Biochemist: What surface does the binder cover on this target, an IrrE N-terminal-like domain-containing protein from Deinococcus?

The target sequence is MRLSVVPLVLCSFLASCAPRVLGAPGWEIDALSTKASVKLVNAAEFGFCKDSLVGCSVPMGQGCVIMLDKTYFLNGTDRQKVLLLAHEFGHCLDGSKLLYSHNRFGDAGKIYGQYYAPASEGFAEAYARAYLEKCGTNLAPLGWGKGEKCELPDPKQVTAQNLLK

The starting minibinder is MEKKLSKESKAQMLDVAETFVKMGEEAEKKYGKKAGNKSLMKALNWMKRVSKKYADAGDKQAKKAYEAVEEEINLIQ

This is the structural model for those sequences.
Amino acid sequence: MRLSVVPLVLCSFLASCAPRVLGAPGWEIDALSTKASVKLVNAAEFGFCKDSLVGCSVPMGQGCVIMLDKTYFLNGTDRQKVLLLAHEFGHCLDGSKLLYSHNRFGDAGKIYGQYYAPASEGFAEAYARAYLEKCGTNLAPLGWGKGEKCELPDPKQVTAQNLLK
Amino acid sequence: MEKKLSKESKAQMLDVAETFVKMGEEAEKKYGKKAGNKSLMKALNWMKRVSKKYADAGDKQAKKAYEAVEEEINLIQ
């Protein structure tokens, strides 16, 4: 029932049931017992990422959907790509590995500025910085491009200290 | 304000919506119907927002989609 309901409802609006060949460009990350589907989209037209954000993610247990603005991601520097993608994957890991238990980031907004006021944003950004420190701009561990092996940071070892780097 | 949803985005929205449905099915198998409905509701609420935006701008197909999405949301709640 669910499969037939959602696609049928959307078919007359979105695609007229015609162009089923062209999915969003993307890939999957399968790491740390977490499976994330990354989709490059026109974030403004999609309207999923609130407040004109160029990326967002929807963790659901061990699954996750990451939506990134295609233009922002593809045209970004290697550092911008890492910080965006690893930040969103950090949200996935917060859900799957930490079960949203980011107590040590409860004060991030008080310490590191209003941008990090939600503890989940503080963690996701700290994860991205831990990734950058450990893997540099090598996004192959997150399924983008080619590069050497690099072990992903353990989300349980990420702390607010990572926001200082 | 010009509010036209490109064909490319329409096709990609269907792809993403199908991804949410598949994740909801997997969540239902592992964690029960409540978990599956949570994922489905995220997709439906997203589509409600998008379809309303374009229906208000005069897109007739978006208006039909909005009405159908709202009906499905009411059936689940």

Structural biologist: It covers the target's strand residues Lys39, Val58, Met60, Val65 and Met67, with Glu45, Phe46 and Phe48 alongside, and a hydrophobic stretch from Leu3 to Leu14. All structures and binding outcomes here are predictions from modeled complexes, not measurements. Each round mutates the template, the best binder so far.

Biochemist: How does glutamine 12 to tyrosine, with threonine 19 to glutamine and alanine 65 to phenylalanine, rank against the template?

Structural biologist: The template is predicted to bind far more strongly, and stays. In its first helix, Gln12 lies against target Ala24 and Phe46, and Thr19 grazes target Lys39; Ala65, in the third, meets target Phe13. The variant cannot be placed reliably. All three side chains grow, so crowding is plausible.

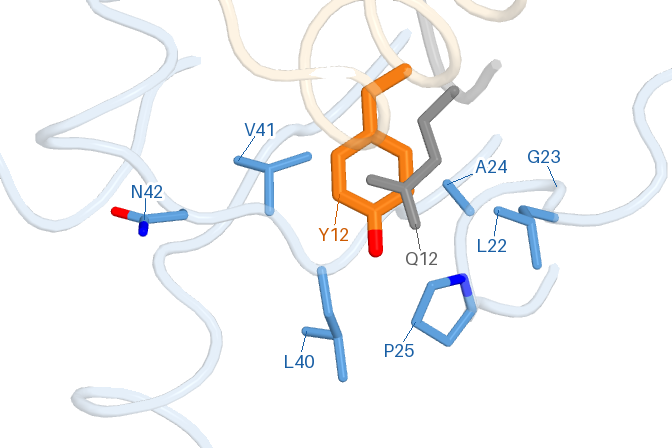
Glutamine 12 to tyrosine near target Ala24, Val41 and Asn42, with the old side chain gray, the new one orange and target residues blue. Only one of the repeated predictions is pictured each time, with dashes for its possible hydrogen bonds; the description keeps to bonds found in a majority of the models.

Biochemist: Does binding improve with glutamate 8 to tryptophan, threonine 19 to isoleucine and phenylalanine 20 to tryptophan?

Structural biologist: No, predicted binding declines sharply. Glu8 and Thr19 make only glancing contacts, but Phe20, on the first helix, nestles among target Phe48, Val58, Met60, Val65 and Met67. Tryptophan may be too large there, though the variant has no dependable placement and no mutation is isolated.

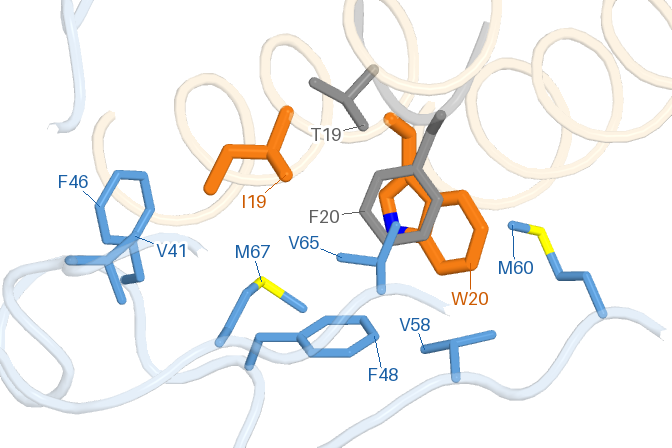
Phenylalanine 20 to tryptophan and threonine 19 to isoleucine, with target Phe48, Val58, Met60, Val65 and Met67.

Biochemist: Do valine 16 to alanine, alanine 17 to glutamate and glutamine 61 to asparagine favor binding?

Structural biologist: They disfavor it in the prediction. Ala16 keeps valine's contact with target Lys39 but loses target Phe46, and Glu17 sets a charge against hydrophobic target Leu10. Either could outweigh the hydrogen bond that Asn61 gains to the backbone of target Ser12.

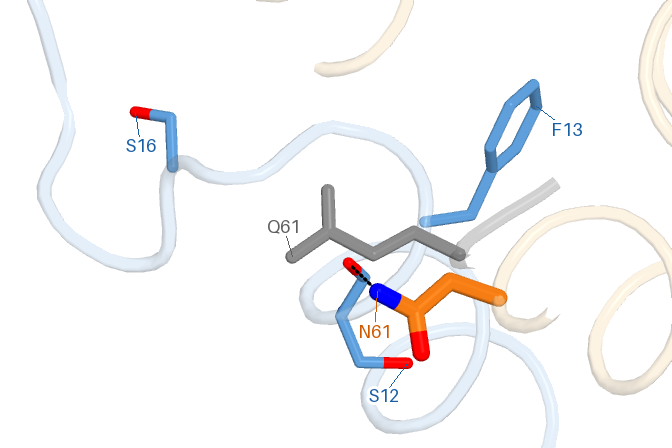
Glutamine 61 to asparagine beside target Ser12, Phe13 and Ser16.

Biochemist: Where do glutamate 25 to aspartate, aspartate 59 to glutamate and glutamate 72 to alanine rank?

Structural biologist: About level with the template in predicted binding, so they are not kept. Position 25 trades contact with target Leu3 for a salt bridge to target Arg2. Position 59 loses a faint touch on target Phe13, and position 72 remains marginal near target Val5. Gains and losses may cancel.

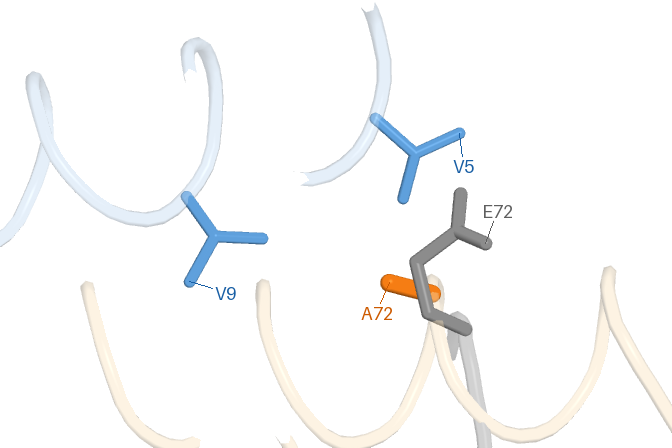
Glutamate 72 to alanine near target Val5 and Val9.

Biochemist: Is leucine 5 to phenylalanine an improvement?

Structural biologist: No, computed binding falls. Leu5, in the loop before the first helix, rests against target Phe13 and Glu45, whereas phenylalanine only brushes target Leu14. Binder Phe20 also loses target Phe48. The ring seems to suit this spot less well than a branched chain.

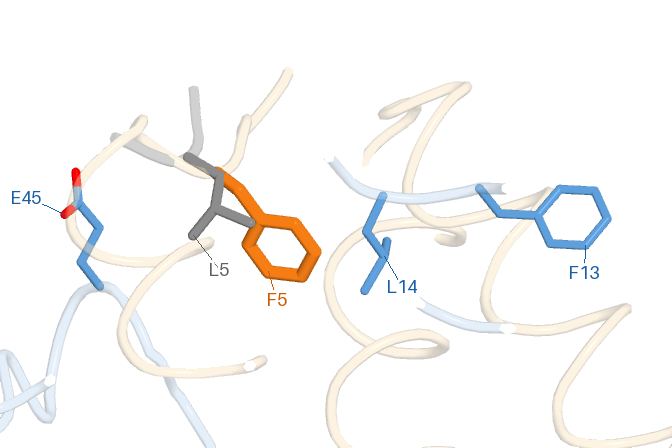
Leucine 5 to phenylalanine with target Phe13, Leu14 and Glu45.

Biochemist: What does valine 50 to lysine do for binding?

Structural biologist: It is expected to weaken it. This second-helix position gives up target Phe13 and hydrogen-bonds to the backbone of target Gly47. Binder Leu5 and Ser6 lose contacts with target Glu45, and Phe20 loses target Phe48. The long, charged side chain may unsettle the surrounding fit.

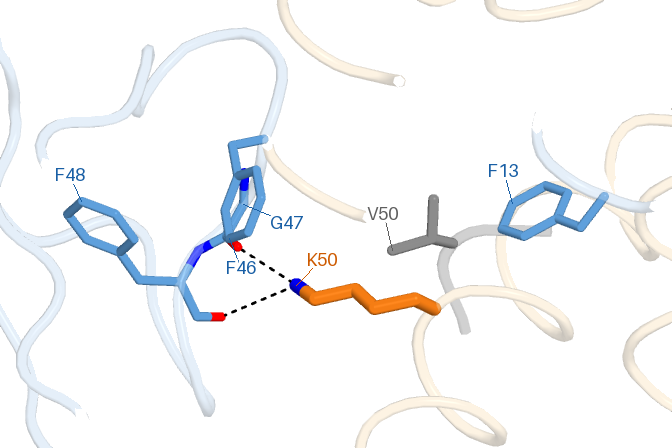
Valine 50 to lysine with target Phe13, Phe46, Gly47 and Phe48.

Biochemist: Which ranks higher, the template or glutamate 8 to tyrosine, serine 9 to tyrosine and methionine 23 to leucine?

Structural biologist: The template is predicted to bind more strongly. Tyr8 reaches target Leu22, but Tyr9 moves serine's hydrogen bond from target Glu45 to Asn42, and binder Ser6 loses its bonds to that glutamate too. Leu23 keeps target Met60 but loses Val65. The lost hydrogen bonds are a plausible cost.

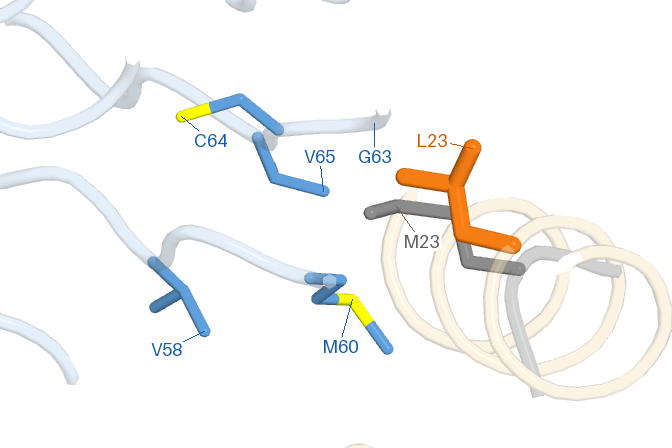
Methionine 23 to leucine with target Met60, Gly63, Cys64 and Val65.

Biochemist: Does binding improve with glutamate 28 to phenylalanine, valine 50 to glutamine and glutamate 70 to aspartate?

Structural biologist: Yes, predicted binding improves, and this becomes the template. None of the new side chains, one per helix, holds a lasting target contact, and position 50 loses target Phe13. The binder shifts: Gln12 gains target Val41 and a hydrogen bond to the Asn42 backbone, while Lys10 and Met13 leave target Leu14. The effect seems indirect, and the contacts don't single out a mutation.

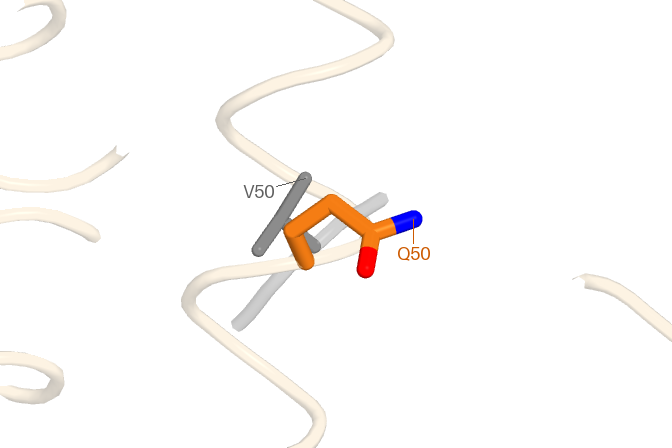
Valine 50 to glutamine, with the earlier binder laid onto the new pose and no target residue near enough to draw.

Biochemist: Does glutamate 8 to methionine help or hinder?

Structural biologist: It hinders predicted binding. In the current template, Glu8 forms a salt bridge with target Lys70. Uncharged methionine cannot, and finds no other partner, which probably explains the decline.

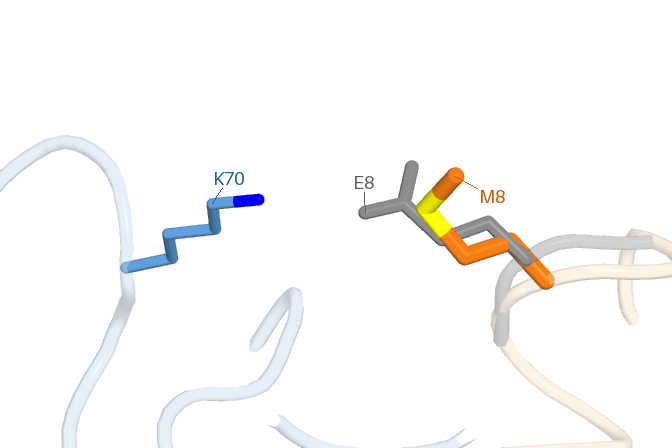
Glutamate 8 to methionine beside target Lys70.

Biochemist: How does glutamine 61 to tryptophan compare with the template?

Structural biologist: The template is computed to bind more strongly. Neither residue at this third-helix position now engages the target. Elsewhere, binder Asn37 loses its hydrogen bond to the target Pro59 backbone and Leu40 loses target Val58, but the contacts don't show why.

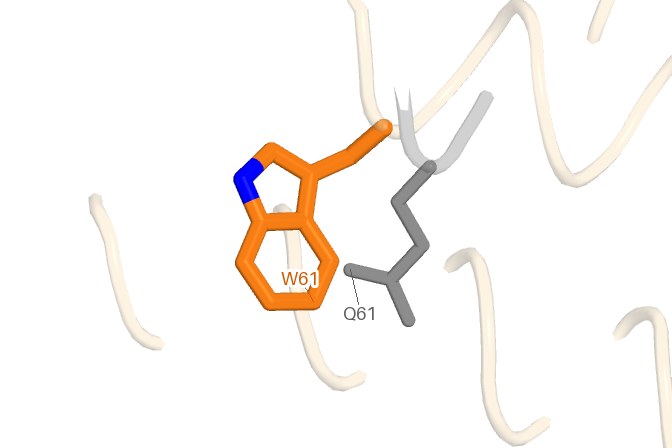
Glutamine 61 to tryptophan, with the earlier binder laid onto the new pose and no target residue close enough to show.

Biochemist: Do leucine 14 to aspartate, lysine 42 to methionine and tryptophan 46 to phenylalanine improve binding?

Structural biologist: No, predicted binding drops steeply. Asp14 meets target Phe13 and Leu14, where leucine had no stable contact. Met42 removes a charge near target Lys50 and reaches Val58 and Met60. At position 46, phenylalanine keeps the aromatic contacts but loses tryptophan's hydrogen bond to the target Phe46 backbone. The binder shifts, perhaps because of that loss or the charge among hydrophobic residues.

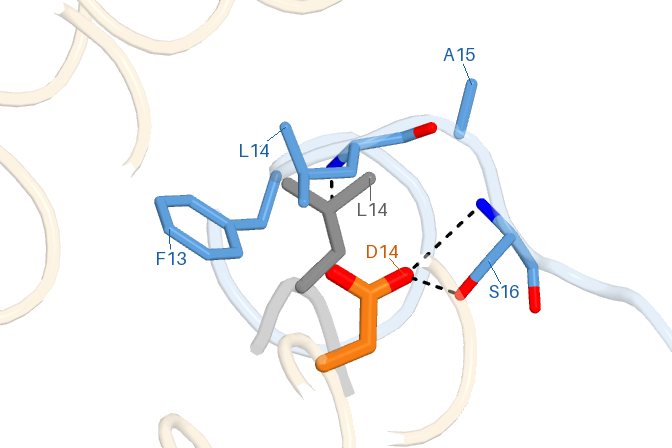
Leucine 14 to aspartate near target Phe13 and Leu14, with the earlier binder laid onto the new pose.

Biochemist: What is the effect of leucine 14 to lysine, leucine 40 to glutamine and alanine 43 to leucine?

Structural biologist: They strongly disfavor modeled binding. In the template's second helix, Leu40 covers target Val58 and Met60, and Ala43 sits against target Phe48. The variant's placement is too uncertain to read. Leucine may crowd position 43, and a charge at 14 may disturb the binder's own packing.

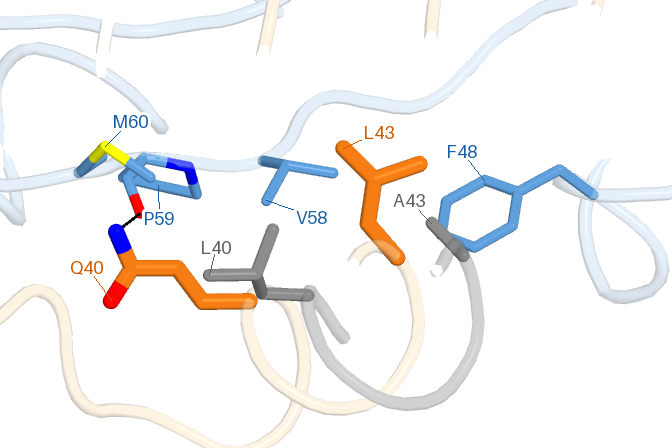
Leucine 40 to glutamine and alanine 43 to leucine, with target Phe48, Val58 and Met60.

Biochemist: Where does leucine 40 to arginine rank?

Structural biologist: The variant is predicted to bind more strongly and becomes the template. Arginine keeps target Met60, presumably through its hydrocarbon stem, but loses Val58, and binder Tyr31 loses target Gly61. With no new salt bridge, the contacts leave the gain unexplained.

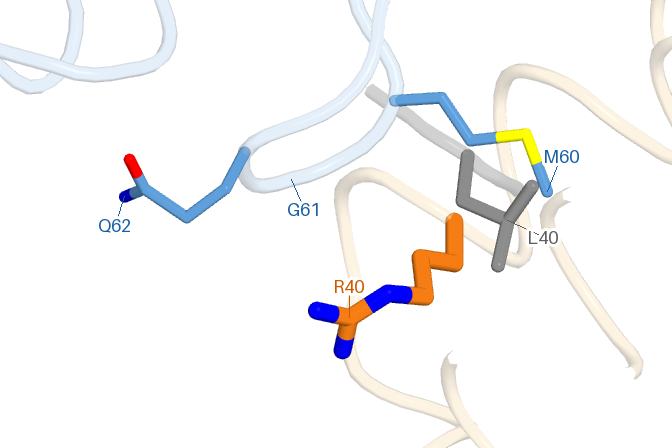
Leucine 40 to arginine near target Met60, Gly61 and Gln62, with the earlier binder laid onto the new pose.

Biochemist: Is binding better with glutamine 12 to phenylalanine, methionine 13 to asparagine and alanine 43 to valine?

Structural biologist: No, it is predicted to be far weaker, and no trustworthy arrangement emerges. Template Gln12 hydrogen-bonds to the backbone of target Gly23 and Asn42, which a phenylalanine side chain cannot do. Asn13 replaces a hydrophobic partner of target Phe48, and Val43 adds bulk where alanine meets target Met60. Any of these could contribute.

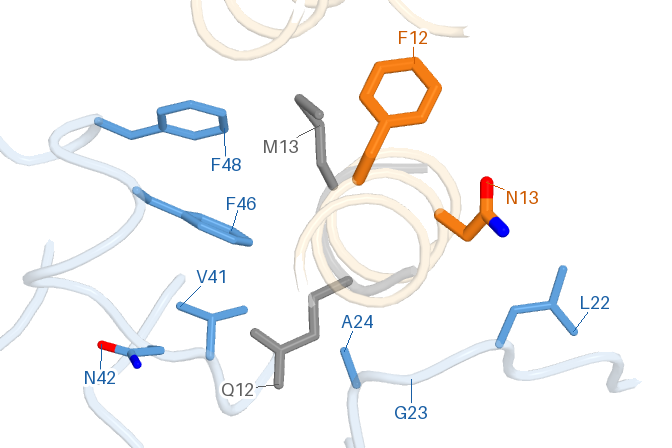
Glutamine 12 to phenylalanine and methionine 13 to asparagine near target Gly23, Asn42, Phe46 and Phe48, with the variant laid onto the earlier design's pose.

Biochemist: Do alanine 35 to phenylalanine, arginine 40 to leucine and methionine 47 to leucine favor or disfavor binding?

Structural biologist: They favor predicted binding, and all enter the template. Phe35, in the loop between the first two helices, reaches target Met60, which alanine did not. Leu40 regains target Val58, Leu47 keeps methionine's contact with target Phe48, and binder Phe20 recovers Phe48 as well. Fuller hydrophobic coverage may explain it. Since arginine did better in the single swap at 40, the returning leucine cannot simply take the credit.

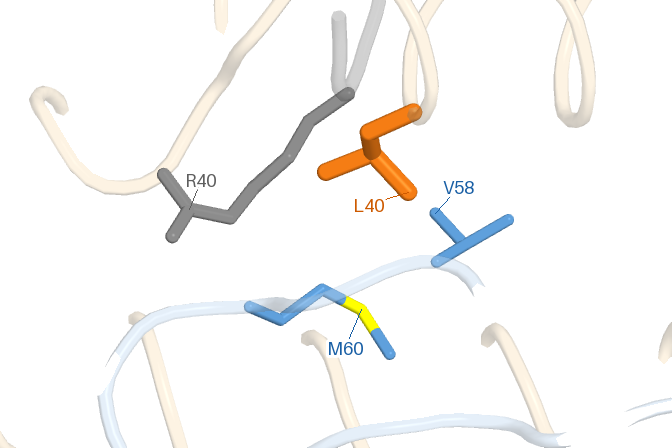
Arginine 40 to leucine with target Val58 and Met60, with the earlier binder laid onto the new pose.

Biochemist: How does tyrosine 31 to tryptophan rank?

Structural biologist: The two look equivalent in predicted binding, so tyrosine stays. Both rings, late in the first helix, lie against target Gly61. Tryptophan exchanges a hydrogen bond to the target Gln62 backbone for packing against that residue, apparently an even trade.

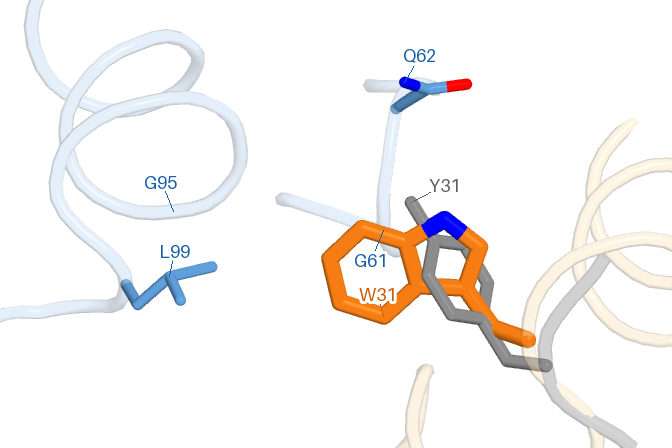
Tyrosine 31 to tryptophan beside target Gly61 and Gln62.

Biochemist: Which design is best overall?

Structural biologist: The current template, with Phe28, Phe35, Leu47, Gln50 and Asp70 differing from the start. It is predicted to bind far better than the starting design, with a confidently modeled interface.

Its sequence is MEKKLSKESKAQMLDVAETFVKMGEEAFKKYGKKFGNKSLMKALNWLKRQSKKYADAGDKQAKKAYEAVDEEINLIQ

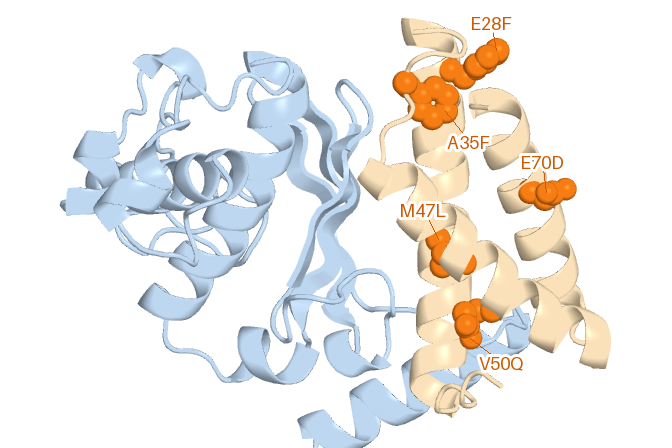
The whole final complex, with the target pale blue, the binder pale orange and side chains that differ from the start as orange spheres.

Biochemist: So what does this target want from a binder?

Structural biologist: The predictions favor hydrophobic coverage of target Phe46, Phe48, Val58, Met60 and Val65, supplied by binder Val16, Phe20, Met23, Phe35, Leu40, Trp46 and Leu47, with a small Ala43 among them. Position 40 also accepts arginine, and 31 takes tyrosine or tryptophan. The best design does without the target's hydrophobic N-terminal stretch.

Around that center, they favor polar partners: binder Ser6 and Ser9 for target Glu45, Glu8 for target Lys70, Asp15 and Thr19 for target Lys39, and Gln12 for the target's Asn42 backbone.

Single mutations argue against phenylalanine at binder position 5, losing the acid at 8, lysine at 50 and tryptophan at 61. The predictions also disfavor aromatic rings at 12, a charge at 14 and extra bulk at 19, 20 or 43, though that evidence comes only from combined mutations.